Fitting a small helical binder to ribosomal protein bS6

A binder for the exposed face of a beta sheet has to satisfy two kinds of chemistry at once. Greasy side chains favor being covered, while the charged groups and backbone edges among them need polar partners if they are to give up their water. The site on the bacterial small ribosomal subunit protein bS6 posed this problem, with aliphatic, aromatic and charged residues spread over its strands and an adjoining loop.

The target sequence was: MRKYETVLIVNPEISEEERQPLFDKLKGLVSADGGMLVKFDEWGHKRLAYEIKKHIRGYYLLMVFCGDGALVKEVERNLRLDDRVLKYMTVLVDEAVDPEAIKAEIEAAKEQESKRETAEQATSEGEEKGDAEPVETSEATVSETEQIENTAETSEQEGPK

The starting binder, a 63-residue helical miniprotein, was: QSLEEKIEFFMMMVPDFLLQAGGSPEAERAANELIEKLKKDPSAIDEVMTKLLKLFREVIKNQ

Co-folded model of the target and the binder:
Amino acid sequence: MRKYETVLIVNPEISEEERQPLFDKLKGLVSADGGMLVKFDEWGHKRLAYEIKKHIRGYYLLMVFCGDGALVKEVERNLRLDDRVLKYMTVLVDEAVDPEAIKAEIEAAKEQESKRETAEQATSEGEEKGDAEPVETSEATVSETEQIENTAETSEQEGPK
Amino acid sequence: QSLEEKIEFFMMMVPDFLLQAGGSPEAERAANELIEKLKKDPSAIDEVMTKLLKLFREVIKNQ
Repeated sequence: MRKYETVLIVNPEISEEERQPLFDKLKGLVSADGGMLVKFDEWGHKRLAYEIKKHIRGYYLLMVFCGDGALVKEVERNLRLDDRVLKYMTVLVDEAVDPEAIKAEIEAAKEQESKRETAEQATSEGEEKGDAEPVETSEATVSETEQIENTAETSEQEGPK
Repeated sequence: QSLEEKIEFFMMMVPDFLLQAGGSPEAERAANELIEKLKKDPSAIDEVMTKLLKLFREVIKNQ
């Protein structure tokens, strides 16, 4: 089993909502062909030193995965045909990795994320889907609402609403 | 992807990396070292790019 890294630059003008289906597609390609997704690292919007297709910004994504050459061919075929992708490149990082060592690396990364969230008193609302939602966008807006709802339910016998 | 396409992508990303590093002399030296290695041995493109991606991640983490 080989370890690869694919770097891609996504069209900066598409929304997060439009990027998400592309990212889900890439993650699905890796798992469907017996690969292992190690890291899916969104670097975000960056200035480009050189324009790509008239864009001076791009959305960088780094995907680290394990599989064989057939998996890489399929990933790159999909990237080449996708108009949302401005440019991409895959590199071979390691010719032979132990699948059990990779599983341990993934599990260690997951466990470290959980410990940080527990120590930070992370909000619970986006947690159920772990890999898709490491970003806690709901914390700042929901905490006040949750407290009000709990209080309202407790005092509902007193007659408001 | 051909060897030439990979080298082209690497050469495009070097300036992007340097922009993110804020023109740091250390980042400039690291990038030049990778370019020199690639000039001596173009078939090392995967190794050279792997190192660039590692440096790029480090710069982004520090922001």

All the structures and binding outcomes here came from computation, and none was measured. Each variant was made from the best design so far, called the reference, and compared with it. Substitutions always refer to the binder.

At the start, the binder's first helix lay against the target's Val7, Tyr60 and Met89 and the loop around Ala49. Its third helix covered the target's Trp43, Leu62 and Val91.

The first variant, Asp46His, should bind less tightly than the reference, by the model's estimate. In the third helix, Asp46 had rested against the target's Val91 and hydrogen-bonded to the backbone of Leu92. Histidine kept both interactions and added packing on Leu92, but the binder's Met13 and Phe56 lost touch with the target's Tyr60. The bulkier ring may have seated the binder less well.

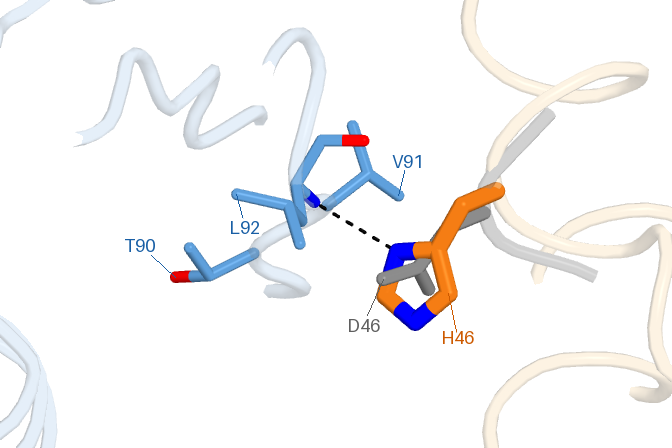
Asp46His beside the target's Thr90, Val91 and Leu92, with the old side chain in gray, the new one in orange and target residues in blue. These views use one predicted model apiece and draw its polar contacts as dashes; some don't hold up in repeat predictions, and the text doesn't count them.

Given Gln1Trp, the model expected greatly diminished binding. The terminal glutamine had lain against the target's Tyr88 and hydrogen-bonded to its backbone. Tryptophan gave up that bond for one to the target's Glu76 and spread over Tyr88 and Met89, while the binder's Leu19, Gln20 and Ile45 lost contacts. The extra aromatic surface apparently could not make up for these losses.

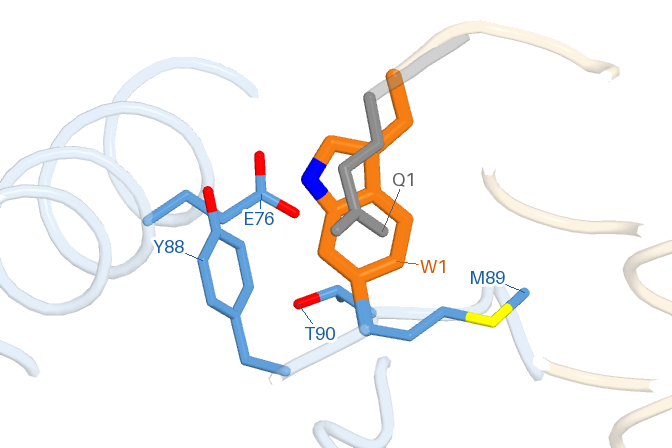
Gln1Trp with the target's Glu76, Tyr88 and Met89.

Against the reference, Gln1Tyr likely lost on predicted binding by a wide margin. Tyrosine also touched the target's Tyr88 and Met89 without making the backbone hydrogen bond, and the binder's Ile45 and Met49 came away from Met89. Both aromatics had dropped the same bond, suggesting that a slim polar residue suited this spot better than a ring.

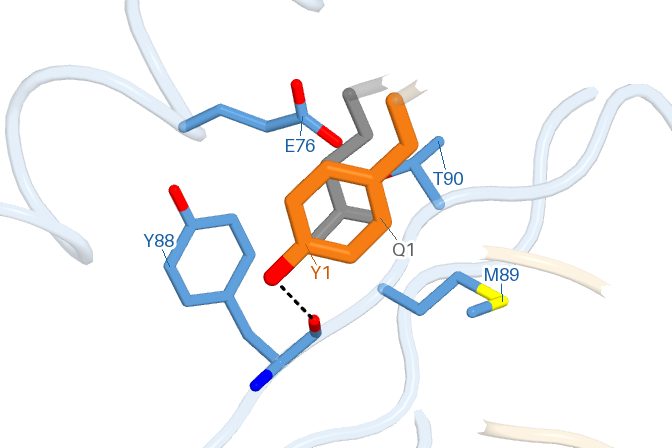
Gln1Tyr with the target's Glu76, Tyr88 and Met89.

The Ile60Lys variant was predicted to bind less tightly. Near the end of the third helix, Ile60 had touched the target's Trp43 and Lys46. Lysine kept only the Trp43 contact, and the binder shifted, pulling its Pro15 off the target's Ala49 and Tyr50. A positive charge was plausibly a poor neighbor for Lys46, whose hydrocarbon stem isoleucine could cover without repulsion.

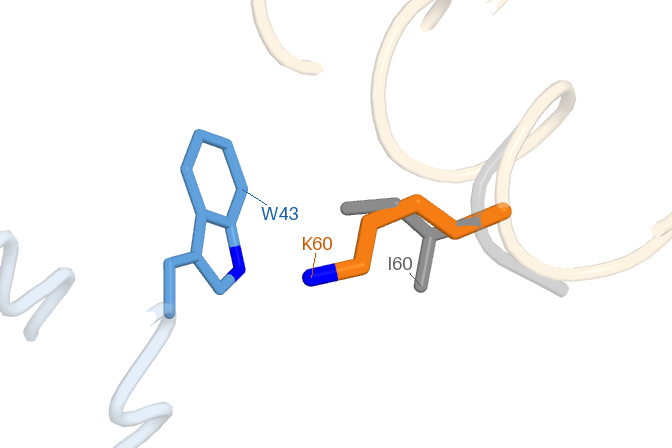
Ile60Lys near the target's Trp43, with the old binder laid onto the new pose.

With Asp16Leu, the expected binding fell steeply. From the first helix, Asp16 had hydrogen-bonded to the target's Tyr60 and the backbone of Ala49, while touching Leu48 and Tyr60. Leucine preserved the packing but could form neither bond. The two side chains are similar in shape, so the carboxylate was probably what mattered.

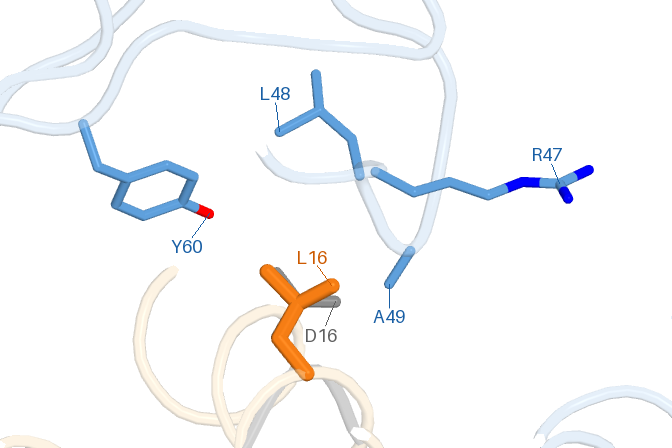
Asp16Leu among the target's Leu48, Ala49 and Tyr60, with the old binder laid onto the new pose.

Asp46Pro likely trailed the reference by a long way in modelled binding. Proline only grazed the target's Val91 and Leu92, and the hydrogen bond to the Leu92 backbone disappeared. The binder moved, bringing its Phe10 onto the target's Met89 and Val91 but taking its Leu53 off Leu62. Proline lacks both a polar side chain and a backbone NH, and either absence could have hurt here.

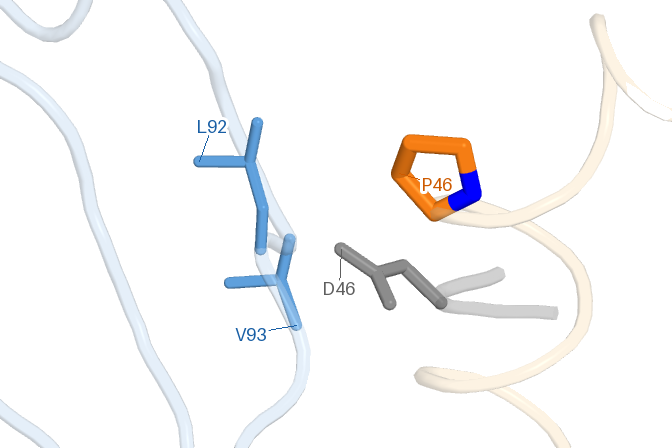
Asp46Pro near the target's Leu92 and Val93, with the old binder laid onto the new pose.

The Asp46Leu variant should also bind far less tightly, according to the prediction. The model could not place this binder with confidence, so no new contacts could be trusted. Taken together, the substitutions here suggested that the target's strand edge favored a compact hydrogen-bonding partner: histidine kept the bond and cost less than proline or leucine. The starting design remained the reference.

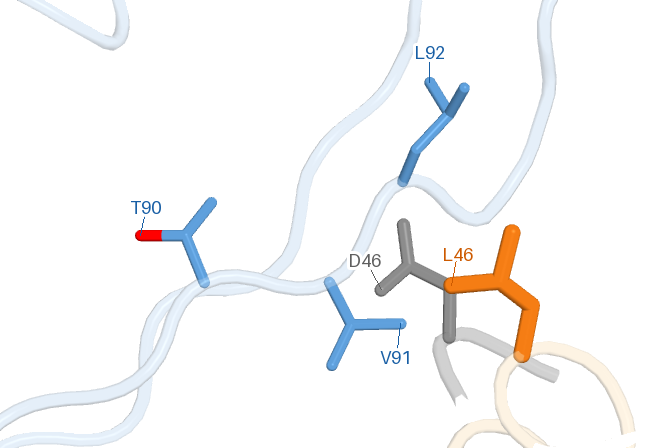
Asp46Leu with the target's Thr90, Val91 and Leu92.

Given Ile45Leu, the model expected improved binding. Ile45 had packed against the target's Met89, whereas leucine only brushed Met89 and Val91. The binder's Leu53 gained a contact with the target's Glu5, but that had also happened in several losing variants, so the contacts did not explain the gain. Leucine's greater preference for helices may have helped. This variant became the reference.

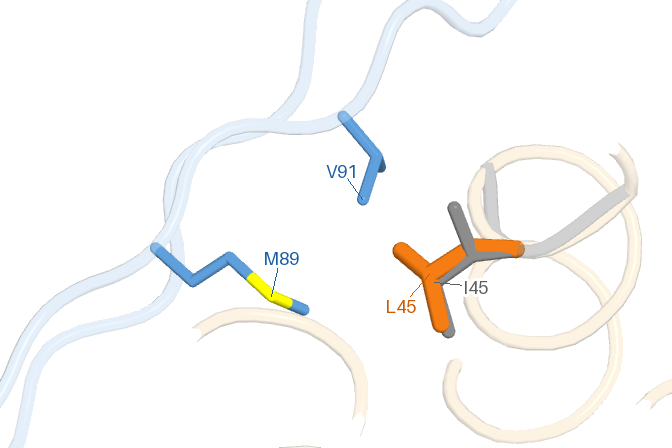
Ile45Leu beside the target's Met89 and Val91.

Against that reference, Lys54Ala likely tied on predicted binding. Neither side chain at this third-helix position held a steady contact with the target, although the pose shifted. The lysine seemed dispensable, but removing it offered no clear advantage, and it was retained.

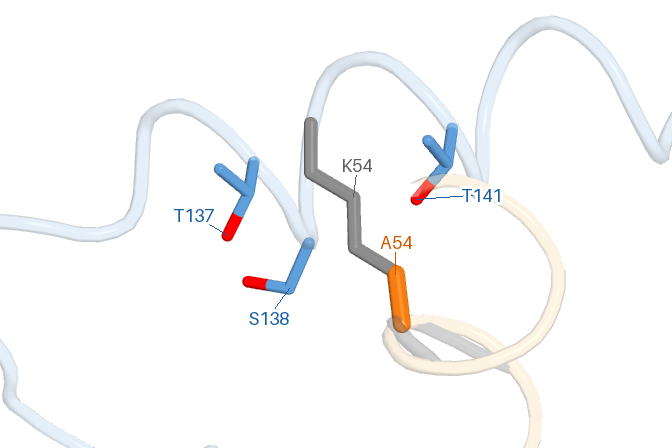
Lys54Ala with the target's Thr137, Ser138 and Thr141, the old binder laid onto the new pose.

The Lys6Arg variant was computed to bind more tightly. In the reference, Lys6 of the first helix lay against the target's Met89 and hydrogen-bonded to the backbone of Thr90. Arginine did the same, while the binder's Leu53 lost its contact with the target's Glu5. No new partner accounted for the gain, though the broad guanidinium group may have offered better bonding geometry. Arg6 was carried forward.

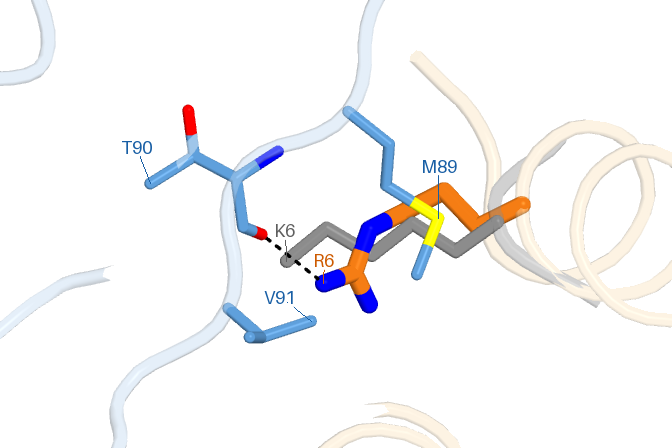
Lys6Arg with the target's Met89, Thr90 and Val91.

With Phe9Tyr, the model expected much weaker binding. Phe9 had nestled among the target's Val7, Ile9, Lys87, Tyr88 and Met89, and the tyrosine variant had no reliable placement. Tyrosine adds only a hydroxyl, but in a snug, largely nonpolar hollow that group may find neither room nor a partner to replace water.

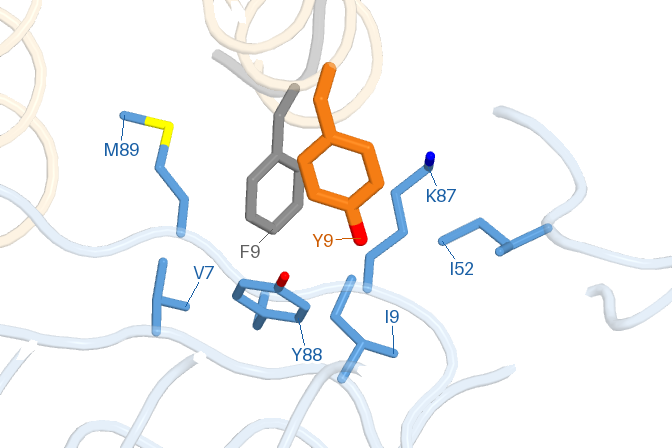
Phe9Tyr among the target's Val7, Ile9, Lys87, Tyr88 and Met89, with the variant laid onto the earlier design's pose.

Leu18Val likely drew level with the reference in modelled binding. Neither residue at this first-helix position engaged the target consistently. Elsewhere, the binder's Gln20 lost a hydrogen bond to the target's Lys46, and its Arg57 moved away from the like charge of the target's Lys39. These changes may have been minor or may have offset each other. Leu18 stayed.

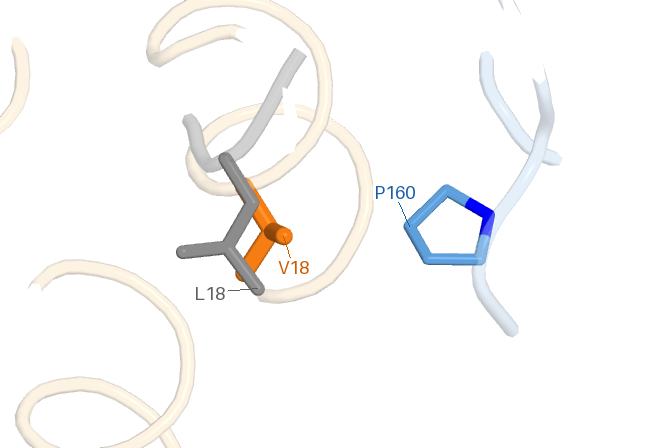
Leu18Val with the target's Pro160.

The Pro15Ala/Leu38Val/Lys40Arg/Arg57Tyr variant should bind more tightly than the reference, as modelled. Pro15 had touched the target's Ala49 and Tyr50, and alanine kept only Tyr50. Positions 38 and 40, in the second helix, had no steady target contact before or after. Arg57 had formed a salt bridge with the target's Glu5, sat near its Lys39 and packed against Trp43 and Leu62. Tyrosine kept just the Trp43 contact.

The pose shifted, and the binder's Gln20 traded its hydrogen bond to the target's Lys46 for one to the backbone of Arg47. Alanine may have steadied the first helix, and tyrosine may have suited the tryptophan surface, but no substitution was tested alone and none could take the credit. All four entered the reference.

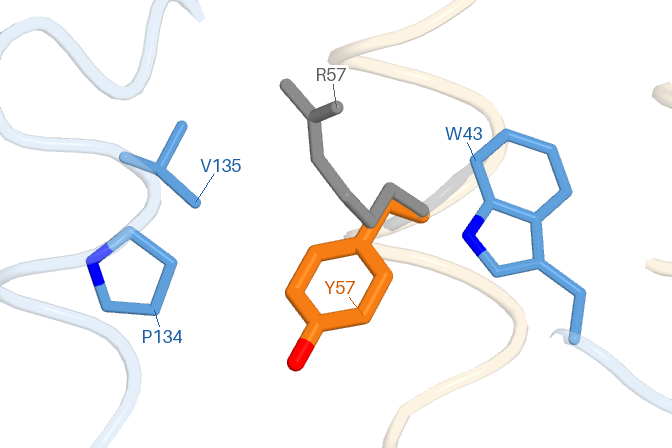
Arg57Tyr with the target's Trp43, Pro134 and Val135, the old binder laid onto the new pose.

Given Lys51Glu, the expected binding was essentially unaltered. Lys51, in the third helix, had only skimmed the target's Glu139, and glutamate made no lasting contact. The pose moved and the binder's Phe9 lost touch with the target's Ile9. Tolerance of a charge reversal suggested that the pairing with Glu139 had contributed little, and the substitution was not kept.

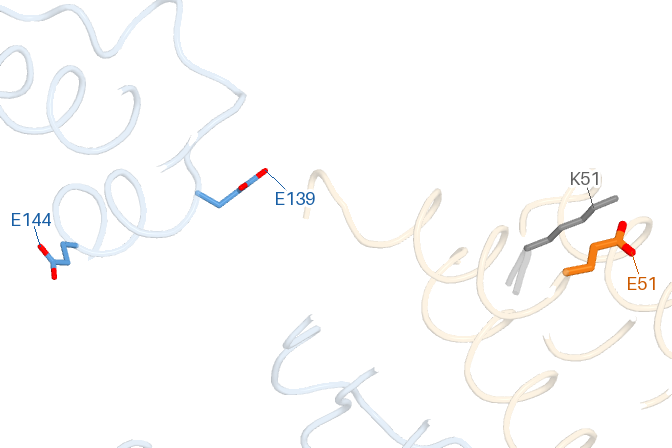
Lys51Glu with the target's Glu139 and Glu144.

Gln63Met likely matched the reference on predicted binding. The binder's last residue had made glancing contact with the target's Lys46, while methionine found no regular partner in a shifted pose. This chain end was probably too loosely engaged for its polarity to matter, and glutamine remained.

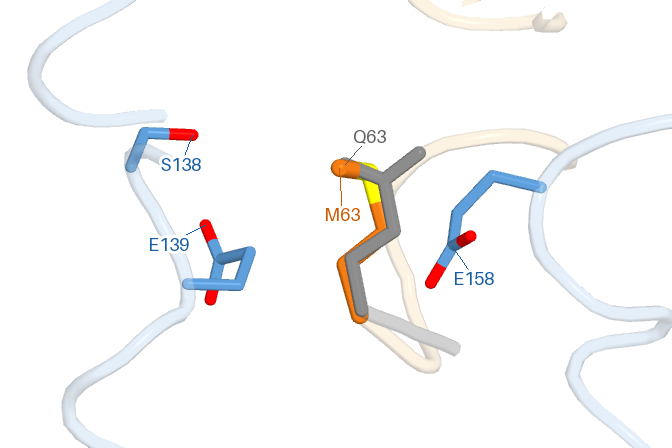
Gln63Met with the target's Ser138, Glu139 and Glu158, the old binder laid onto the new pose.

The Leu55Ala variant was predicted to bind about as well as the reference. From the third helix, Leu55 had brushed the target's Glu139 and Ala140, and alanine lost even that. This acidic stretch of the target again appeared to offer little grip. The reference was unchanged.

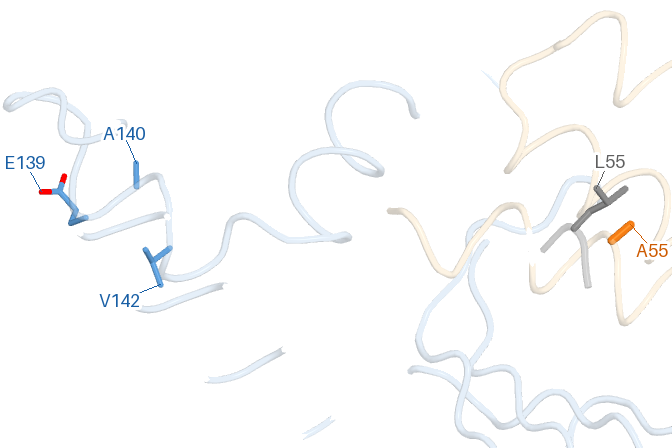
Leu55Ala with the target's Glu139, Ala140 and Val142.

Given Phe9Tyr/Lys39Leu/Met49Ala/Thr50Asn, the model expected diminished binding. This time Tyr9 did settle, in a shifted pose, keeping phenylalanine's partners except the target's Val7. Met49 had covered the target's Met89 and Val91, but alanine reached only Val91. The binder's position 39 stayed clear of the target, and Asn50, like threonine, just grazed the target's Glu5, Val91 and Val93. The binder's Met13 also left the target's Tyr60, and its Leu53 left Leu62. Poorer coverage of the sheet was a plausible cause, though the blame could not be assigned to one substitution.

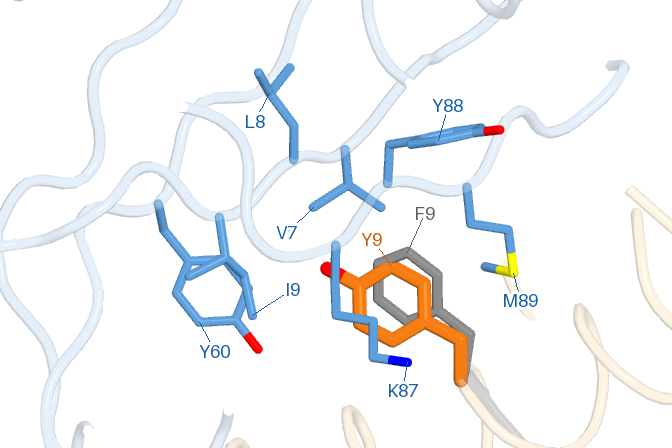
Phe9Tyr among the target's Val7, Ile9, Tyr88 and Met89, with the old binder laid onto the new pose.

The best design overall therefore carried Lys6Arg/Pro15Ala/Leu38Val/Lys40Arg/Ile45Leu/Arg57Tyr. It was predicted to bind far better than the starting design, with a confidently modelled interface.

Its sequence was: QSLEERIEFFMMMVADFLLQAGGSPEAERAANELIEKVKRDPSALDEVMTKLLKLFYEVIKNQ

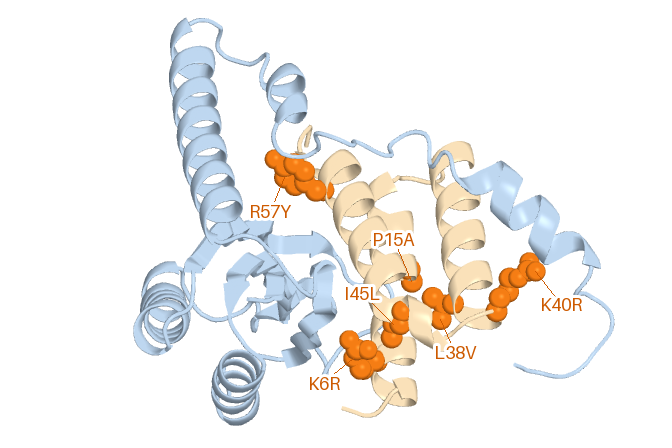
The final complex, with the target in pale blue, the binder in pale orange and side chains that differ from the start as orange spheres.

For this target, the predictions favored a nonpolar center bordered by well-placed hydrogen bonds. On the binder, that meant phenylalanine at position 9 beside the target's Val7 and Ile9, and an uncharged, greasy residue at position 60 against Trp43 and Lys46. The binder's Met13, Met49, Leu53 and Phe56 completed the cover, though none was tested alone. Leucine was preferred to isoleucine at position 45, and Ala15 and Tyr57 had support only as part of a group.

Around the border, the predictions favored binder residues that could bond to the target's backbone: Gln1 to Tyr88, Arg6 to Thr90, Asp16 to Ala49 (and to Tyr60), and Asp46 to Leu92. Binder positions 18, 51, 54, 55 and 63 tolerated the changes tried. The predictions argued against aromatic rings at position 1, a hydroxyl on the ring at 9, a positive charge at 60 and replacing either Asp16 or Asp46, especially with a nonpolar residue.